Fitting an antibody Fv to a CAP domain-containing protein

This site on a CAP domain-containing protein from Anaerolineae is largely polar. Its helices and loops present asparagines, serines, glycines and charged side chains among a few hydrophobic ones, so a binder must make up for the hydrogen bonds these groups lose when water is displaced. All structures and binding effects described here are computed, not measured.

Target sequence: MKEDLLILSNWNNTFWKLAASIALALSFFLLHWSWLPITSSLVVQASPALPLSAATLRVSSVVTVYLPLVIKTSSPEEELRLLINAERVSRGLAPLAFDMLLAQAAEAHSQDMIDRDFFDHINPDGLDPGDRLDDVGYVWSNFGETLGAGYTTPEAMLNGWLNSSGHRNILLSSNFTEIGLGYVIGGDYGYYWTAVFATP

Starting Fv: VH: EVQLVESGGGLVQPGGSLRLSCAASGYTFTDYDINWVRQAPGKGLEWVGWIDPRYGLTTYAADFKRRFTFSLDTSKSTAYLQMNSLRAEDTAVYYCAKDSGGWWDSESALDVWGQGTLVTVSS VL: DIQMTQSPSSLSASVGDRVTITCSASQDSFKYLNWYQQKPGKAPKVLIYFADKLQSGVPSRFSGSGSGTDFTLTISSLQPEDFATYYCQQKYGGISTFGQGTKVEIK

Here is the predicted structure of the unmutated complex.
Amino acid sequence: MKEDLLILSNWNNTFWKLAASIALALSFFLLHWSWLPITSSLVVQASPALPLSAATLRVSSVVTVYLPLVIKTSSPEEELRLLINAERVSRGLAPLAFDMLLAQAAEAHSQDMIDRDFFDHINPDGLDPGDRLDDVGYVWSNFGETLGAGYTTPEAMLNGWLNSSGHRNILLSSNFTEIGLGYVIGGDYGYYWTAVFATP
Amino acid sequence: EVQLVESGGGLVQPGGSLRLSCAASGYTFTDYDINWVRQAPGKGLEWVGWIDPRYGLTTYAADFKRRFTFSLDTSKSTAYLQMNSLRAEDTAVYYCAKDSGGWWDSESALDVWGQGTLVTVSS
Amino acid sequence: DIQMTQSPSSLSASVGDRVTITCSASQDSFKYLNWYQQKPGKAPKVLIYFADKLQSGVPSRFSGSGSGTDFTLTISSLQPEDFATYYCQQKYGGISTFGQGTKVEIK
Repeated sequence: MKEDLLILSNWNNTFWKLAASIALALSFFLLHWSWLPITSSLVVQASPALPLSAATLRVSSVVTVYLPLVIKTSSPEEELRLLINAERVSRGLAPLAFDMLLAQAAEAHSQDMIDRDFFDHINPDGLDPGDRLDDVGYVWSNFGETLGAGYTTPEAMLNGWLNSSGHRNILLSSNFTEIGLGYVIGGDYGYYWTAVFATP
Repeated sequence: EVQLVESGGGLVQPGGSLRLSCAASGYTFTDYDINWVRQAPGKGLEWVGWIDPRYGLTTYAADFKRRFTFSLDTSKSTAYLQMNSLRAEDTAVYYCAKDSGGWWDSESALDVWGQGTLVTVSS
Repeated sequence: DIQMTQSPSSLSASVGDRVTITCSASQDSFKYLNWYQQKPGKAPKVLIYFADKLQSGVPSRFSGSGSGTDFTLTISSLQPEDFATYYCQQKYGGISTFGQGTKVEIK
């Protein structure tokens, strides 16, 4: 069974939402160079620049600490997967496993929507999500896709999807076992998300 | 004309059970969530939960999760609220309400409400 | 655990007055907040959705504003038919939470 799915369109002055989030983002931009990105790295390879201290996750102020530090950070994609899985587990559903090929397809689609200025499950070449999974070599029996634009954080994106019945149904479907996510900054809406759900 | 009509309210003793119906007409039943909202006499609105008529997915407010169950009969365009282990504090008018967002639109509100049906839990 | 605080709990005002009602949430839900009017013995009626969008058929004297955690409903010139109780509703993660209501009485 194959499922084609919803487009979430969001016009947005979202840049004003979450003043706290903006403050955090600006702080991280200022530290972007120092040692390790706090917001975007999934797992930090041992940096040759010497880590000097421990920082707790997200604890104190945004930029408080250090540098060299080993911070456990998740990429926005991994954070969103964990949030989706928390929602699934709370309802007795199995968590979705990360899959690299799904993530490659998802990231490529987010980038394509920016590069070719569109927001759609069908790309300008007429290819649907299943075609894109075929192109990355993922063998599927079932798939789904959710899209978002203009959501600046994993929490905001999940909130938008859960507030929409069609997107919510994809996120909480028992028909999928794996997920890949692609988050890309750019384009007219500033922030693009693609989640691809599938079962081999 | 889009319409929702609740029925099945009445007097029930504590510990008892009751099933409410919400009959929908004038729109494609499977395209929009049905929400249940209650209002105790003289009190405010309290969200009970929703059901998605296309897939049967449900969400309940935490206080109702164990005692209340939503279900559907799509051939009759009807949603049901099964209430079990009823208590005096469950006395309320129960509304069903349609979400205005189609299955892709999150910018939505409860745009059509039924007239409500009164449930009285009293010995 | 989302908490919605609506203020004031009640107010009295004269026809023609500008009335404001506020709603504060413990959780940031961007603009996923709606406003409803309920008259005695009747079901609620949506006025404003997505923080600031006017529902079809609702008079333009009603307006909404805000985002994040703090929201306002404004009635620019109160009319006799605006005697009612007003509720905000936040949608967060597919969960709805209503404020406790604001009763508006016309003097």

Binder residues are marked heavy-chain or light-chain and are numbered sequentially along each chain, without an antibody numbering scheme.

Step 1. Heavy-chain Trp103Leu/light-chain Tyr32Val replaces two aromatics. The CDR-H3 tryptophan lies against target Leu5 and Gly166 and makes backbone hydrogen bonds to Ser164 and Gly166, while the CDR-L1 tyrosine bonds to target Tyr151 and rests on Gly160. What the pair does to predicted binding is strengthen it, and the variant becomes the running best. Leucine keeps the backbone bonds but gives up Leu5, and valine only grazes target Asn159 and Asn163. Heavy-chain Asp52 gains a salt bridge to target Arg168, and light-chain Phe30 settles on target Glu155 and Asn159, though a few other contacts go. Smaller side chains may let their neighbours seat better, but neither change can be credited alone.

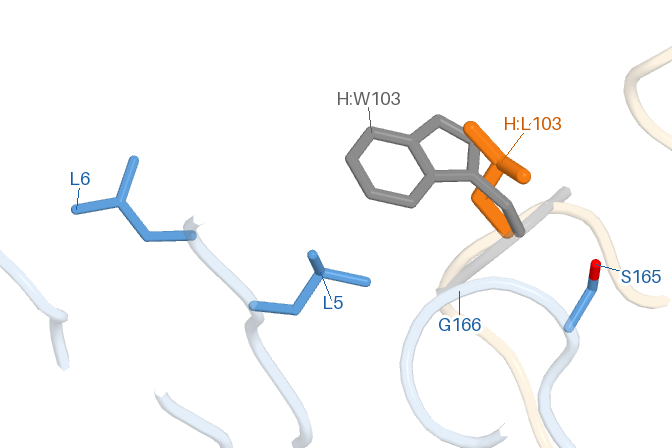
Heavy-chain Trp103Leu, with the old side chain in gray, the new one in orange, and target Leu5, Leu6, Ser165 and Gly166 in blue. Each close-up shows one of several predicted models, with close polar atoms joined by dashes; the text counts only contacts that most of the models share.

Step 2. Light-chain Phe30Leu changes the CDR-L1 ring that covers target Glu155, Ala156 and Asn159. With Phe30Leu, the binder is predicted to hold the target less firmly, so phenylalanine stays. Leucine still reaches Ala156 and Asn159 but misses Glu155, and light-chain Ser29 loses its backbone bond to Asn159. A broad, flat ring probably spans this helical surface better.

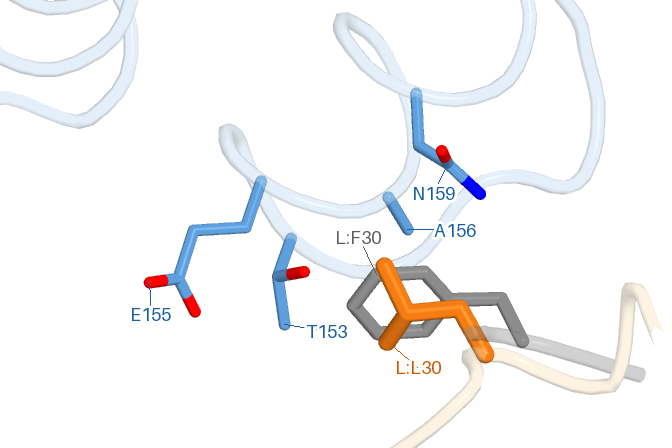
Light-chain Phe30Leu beside target Thr153, Glu155, Ala156 and Asn159.

Step 3. The heavy-chain Tyr55Leu variant is built from the running best, where this CDR-H2 tyrosine leans on target Asn169. It is the weaker binder in the prediction and is set aside. Leucine also touches Asn169, but heavy-chain Asp52 loses a hydrogen bond to target Ser165, and heavy-chain Leu103 loses its contacts with target Gly166. A purely hydrocarbon side chain may be a poor neighbour for the asparagine amide.

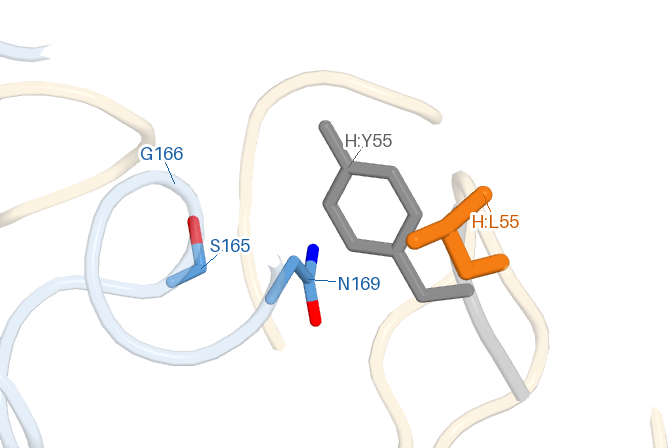
Heavy-chain Tyr55Leu with target Ser165, Gly166 and Asn169.

Step 4. Heavy-chain Asp105His replaces a CDR-H3 carboxylate that only brushes target Glu3, Asn163 and Ser164. The way I see it, Asp105His is a large loss for predicted binding, and it is dropped. Histidine bonds to target Tyr151 and lies against it and Gly160, but the binder shifts, and the same heavy-chain contacts with Ser165 and Gly166 go as in step 3. Accommodating the ring may cost more than its new contacts return.

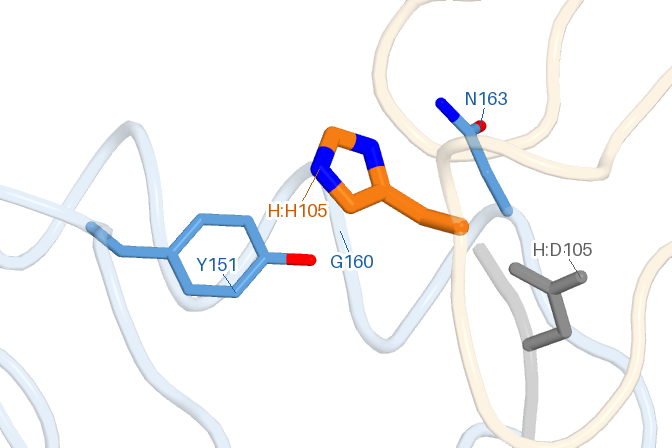
Heavy-chain Asp105His near target Tyr151, Gly160 and Asn163, with the old binder overlaid on the new pose.

Step 5. Light-chain Tyr92Leu alters a CDR-L3 residue in only glancing contact with target Asn159. Predicted affinity for Tyr92Leu is severely compromised, so tyrosine stays. The variant cannot be placed reliably on the target. The old contact does not explain so large an effect, though the ring might support the shape of its own loop.

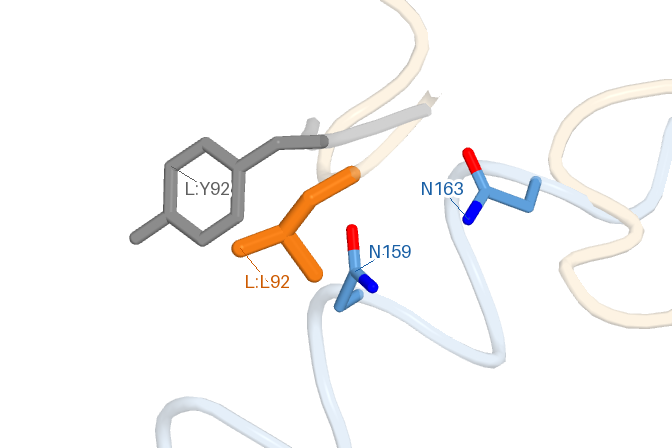
Light-chain Tyr92Leu, laid onto the earlier design's pose, near target Asn159 and Asn163.

Step 6. Heavy-chain Leu103Val shortens the CDR-H3 residue that touches target Gly166 and bonds through its backbone to Ser164 and Gly166. It seems from the prediction that this variant binds about as strongly as the running best, which keeps leucine. Valine retains both bonds and adds one to the backbone of target Ser165. In this pose, the position appears to work mainly through its backbone, which either residue can supply.

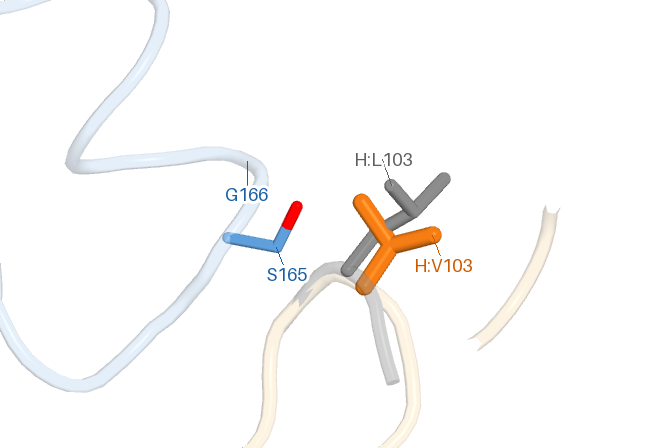
Heavy-chain Leu103Val next to target Ser165 and Gly166.

Step 7. Light-chain Ser29Thr adds a methyl group to a CDR-L1 residue whose backbone bonds to target Asn159. What Ser29Thr does to computed binding is weaken it greatly, and serine is retained. No dependable bound arrangement emerges, so there are no new contacts to interpret. Branching so close to the backbone may disturb the loop that presents light-chain Phe30.

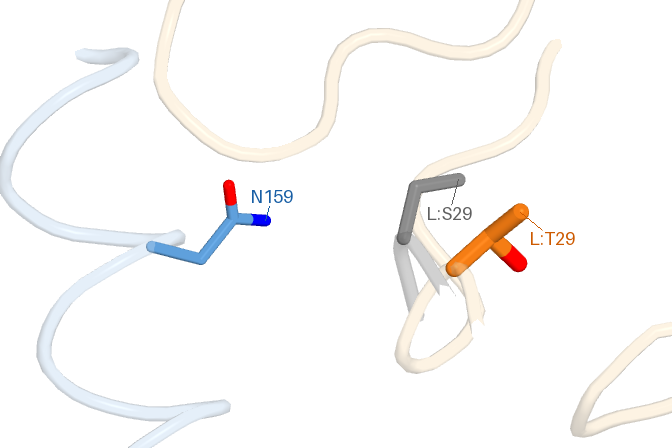
Light-chain Ser29Thr with target Asn159.

Step 8. Heavy-chain Ser106Tyr enlarges a CDR-H3 residue that hydrogen-bonds to target Glu3 and sits against Gly160 and Asn163. With Ser106Tyr, the modelled binder holds the target less firmly, and the change is not kept. Tyrosine still touches Gly160 and Asn163, but trades the Glu3 bond for bonding and packing with target Tyr151. The small hydroxyl may simply fit this space better. As in step 4, reaching Tyr151 brings no net benefit.

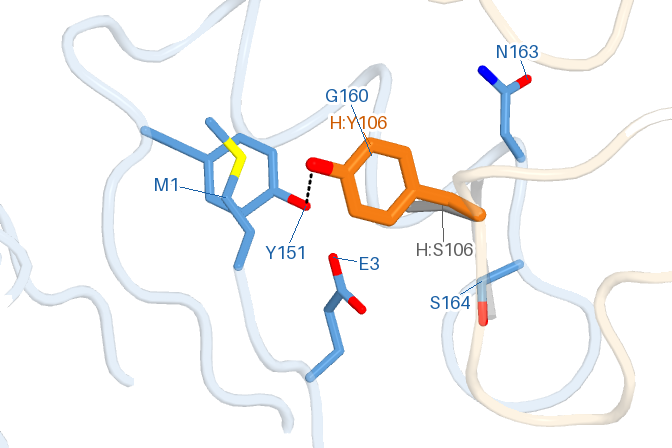
Heavy-chain Ser106Tyr among target Glu3, Tyr151, Gly160, Asn163 and Ser164.

Step 9. The heavy-chain Trp104Thr variant is built from the running best, whose CDR-H3 indole rests on target Leu5. It is predicted to be neither stronger nor weaker, so tryptophan stays. Threonine skims target Ile7, Ser164 and His167. The binder moves, gaining backbone bonds from heavy-chain Asp31 and Gly101 to target Ser165 and from heavy-chain Gly102 to Ser164. These may offset the lost packing.

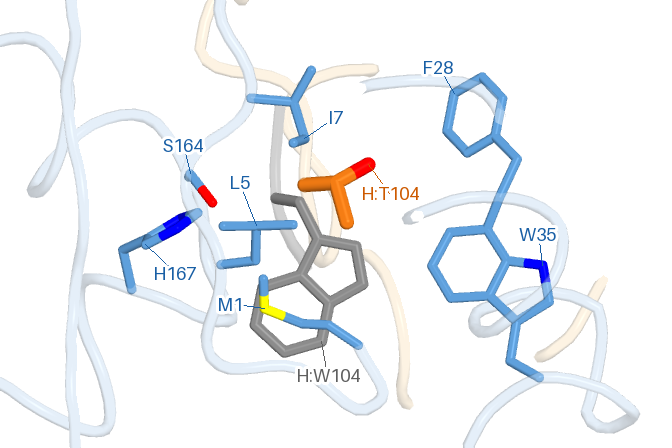
Heavy-chain Trp104Thr near target Leu5, Ile7, Ser164 and His167, with the old binder overlaid on the new pose.

Step 10. Heavy-chain Asp33Glu/light-chain Tyr92Leu lengthens the CDR-H1 acid paired with target Arg168 and again replaces the tyrosine that grazes target Asn159. Expected affinity for the pair is severely compromised, and neither change is carried forward. The complex has no trustworthy geometry. Since Tyr92Leu does this alone, the effect of the glutamate remains unknown.

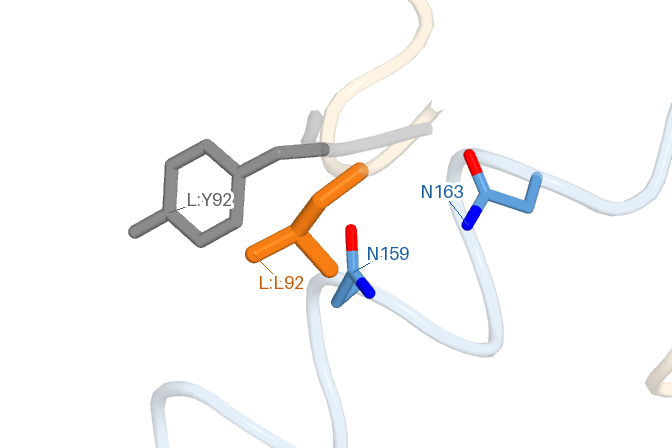
Light-chain Tyr92Leu in the double variant, laid onto the earlier design's pose, near target Asn159 and Asn163.

Step 11. Heavy-chain Tyr55Thr puts a small polar residue where the CDR-H2 ring meets target Asn169. As I read the prediction, Tyr55Thr is a gain for binding, and it joins the running best. Threonine hardly reaches Asn169, but heavy-chain Asp31, Gly101 and Gly102 form the backbone bonds to target Ser164 and Ser165 seen in step 9. The contacts lost in step 3 go here too, so their loss alone cannot explain that result. Threonine, smaller than tyrosine and more polar than leucine, may let the nearby loops settle closer.

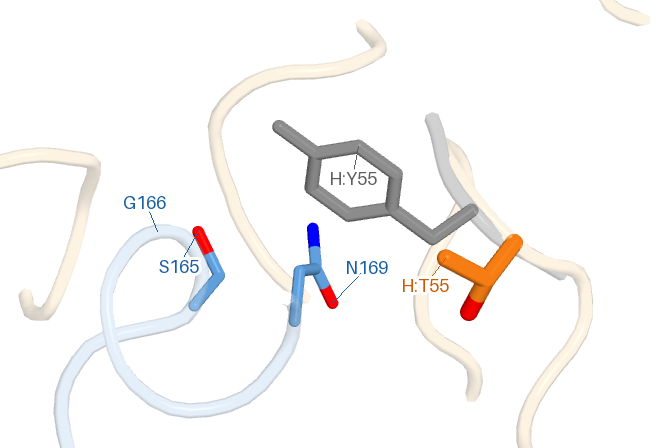
Heavy-chain Tyr55Thr with target Ser165, Gly166 and Asn169.

Step 12. Light-chain Phe30Met exchanges the ring on target Glu155, Ala156 and Asn159 for a flexible thioether. It seems from the computation that this variant binds far less strongly than the running best, and it is discarded. Its position on the target is left uncertain. Together with step 2, this suggests that hydrophobicity cannot stand in for the ring's shape and rigidity.

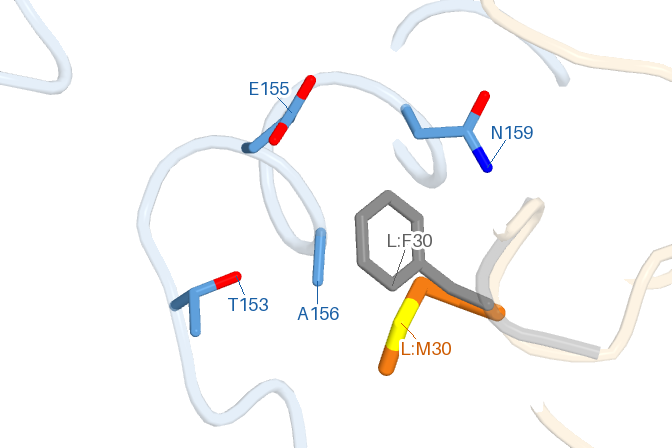
Light-chain Phe30Met beside target Thr153, Glu155, Ala156 and Asn159.

Step 13. Heavy-chain Gly101Phe adds a ring where CDR-H3 bonds, backbone to backbone, with target Ser165. What Gly101Phe does to predicted binding is weaken it, so glycine stays. Phenylalanine finds no lasting partner and the binder shifts. Some hydrogen bonds form elsewhere, but heavy-chain Asp31 and Gly102 lose theirs to target Ser165 and Ser164. A close backbone approach probably depends on glycine's small size or flexibility.

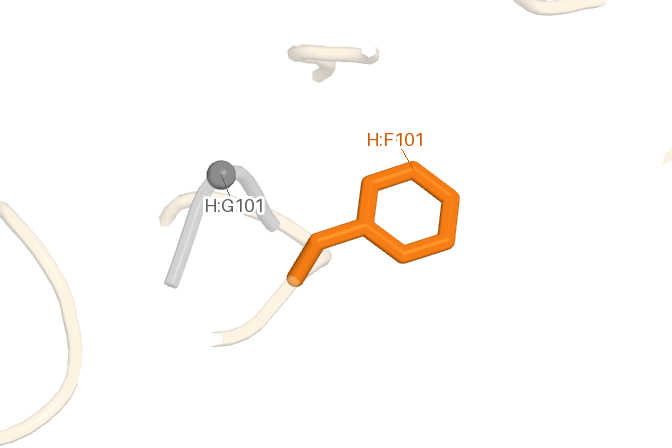
Heavy-chain Gly101Phe, with the old binder overlaid on the new pose and no target residue near enough to draw.

Step 14. Light-chain Gly93Asn adds an amide to a CDR-L3 residue whose backbone bonds to target Asn159. With Gly93Asn, the binder is expected to hold the target more firmly, making this the running best. Asparagine keeps that bond, adds one to the backbone of Asn159 and lies against target Leu162. Heavy-chain Asp52 and Thr55 gain contacts with target Asn169, and heavy-chain Ser106 with target Glu3, while light-chain Tyr92 loses a bond to target Glu155. The amide likely helps by adding a second attachment to the helix without sacrificing the first.

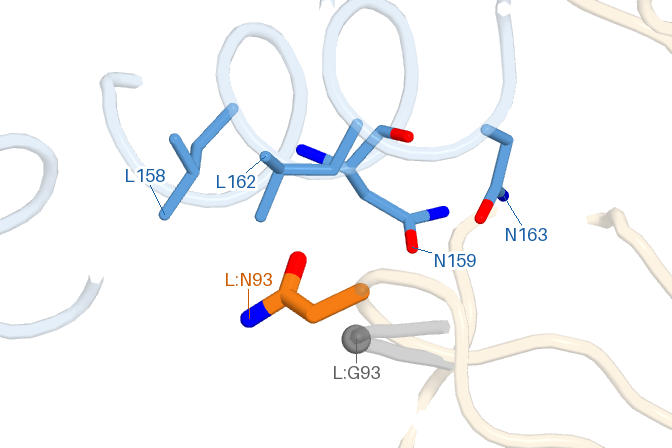
Light-chain Gly93Asn with target Leu158, Asn159, Leu162 and Asn163.

Step 15. Heavy-chain Asp52Ile/light-chain Gly94Asn changes a CDR-H2 acid that pairs with target Arg168 and bonds to Asn169, along with a CDR-L3 glycine whose backbone bonds to target Asn163. Built from the running best, the variant is predicted to be much the weaker binder and is dropped. Isoleucine merely touches Arg168, while the new asparagine keeps the backbone bond and both bonds to and lies against Arg168. Losing a countercharge beside the arginine is a plausible cause, but neither change is tested alone.

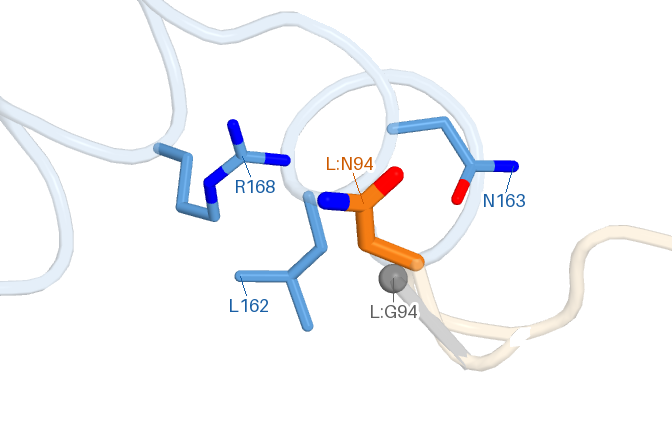
Light-chain Gly94Asn near target Leu162, Asn163 and Arg168, with the old binder overlaid on the new pose.

Step 16. Light-chain Phe30Asp puts a carboxylate in place of the ring covering target Glu155, Ala156 and Asn159. The way I see it, Phe30Asp is a loss for modelled binding, and phenylalanine stays. The binder shifts, aspartate only brushes target Tyr151 and Asn159, and light-chain Lys91 loses a backbone bond to target Asn163. Lost ring packing is the likely cost, perhaps with repulsion from Glu155.

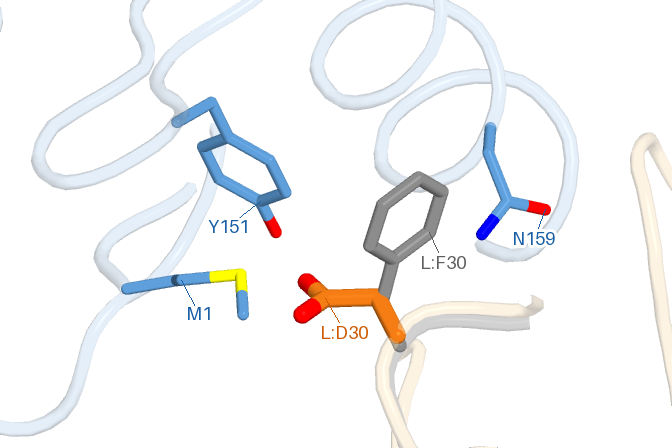
Light-chain Phe30Asp near target Met1, Tyr151 and Asn159, with the old binder overlaid on the new pose.

The overall best is the design from step 14, carrying heavy-chain Tyr55Thr/Trp103Leu and light-chain Tyr32Val/Gly93Asn. It is predicted to bind far better than the start, and its interface is modelled with confidence.

Final Fv: VH: EVQLVESGGGLVQPGGSLRLSCAASGYTFTDYDINWVRQAPGKGLEWVGWIDPRTGLTTYAADFKRRFTFSLDTSKSTAYLQMNSLRAEDTAVYYCAKDSGGLWDSESALDVWGQGTLVTVSS VL: DIQMTQSPSSLSASVGDRVTITCSASQDSFKVLNWYQQKPGKAPKVLIYFADKLQSGVPSRFSGSGSGTDFTLTISSLQPEDFATYYCQQKYNGISTFGQGTKVEIK

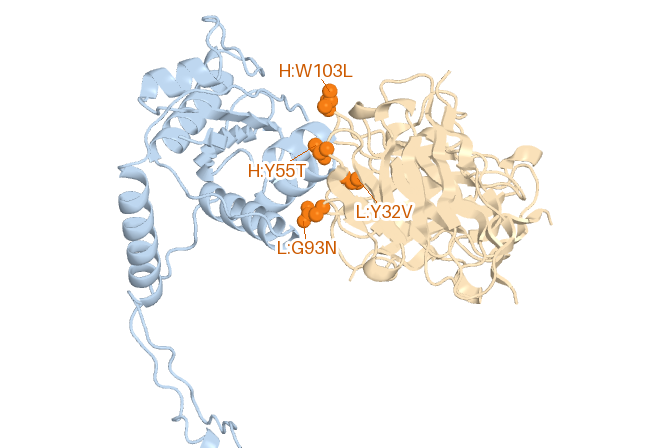
The whole final complex, with the target in pale blue, the binder in pale orange and the side chains that differ from the start as orange spheres.

The predictions favor a binder that engages three neighbouring patches. At target Arg168, heavy-chain Asp33 and Asp52 supply negative charge and heavy-chain Trp50 and Leu57 supply packing, while heavy-chain Thr58 and Thr59 bond to target Arg91. At target Ser164 and Ser165, the backbones of heavy-chain Asp31, Gly101 and Gly102 do the work, with glycine preferred to a ring at 101. Along the target helix from Glu155 to Asn163, the favored light-chain residues are an aromatic ring at 30 and an amide at 93, supported by backbone bonds from 29, 91 and 94.

Around these patches, the predictions favor small hydroxyl side chains at heavy-chain 55 and 106 and, as a pair, aliphatic residues at heavy-chain 103 and light-chain 32. They disfavor added bulk at heavy-chain 101, 105 and 106, even when it brings new contacts, and probably the removal of charge beside target Arg168. They also favor keeping light-chain Ser29, Phe30 and Tyr92, where every replacement tried lowers predicted binding, however slight the original contact looks.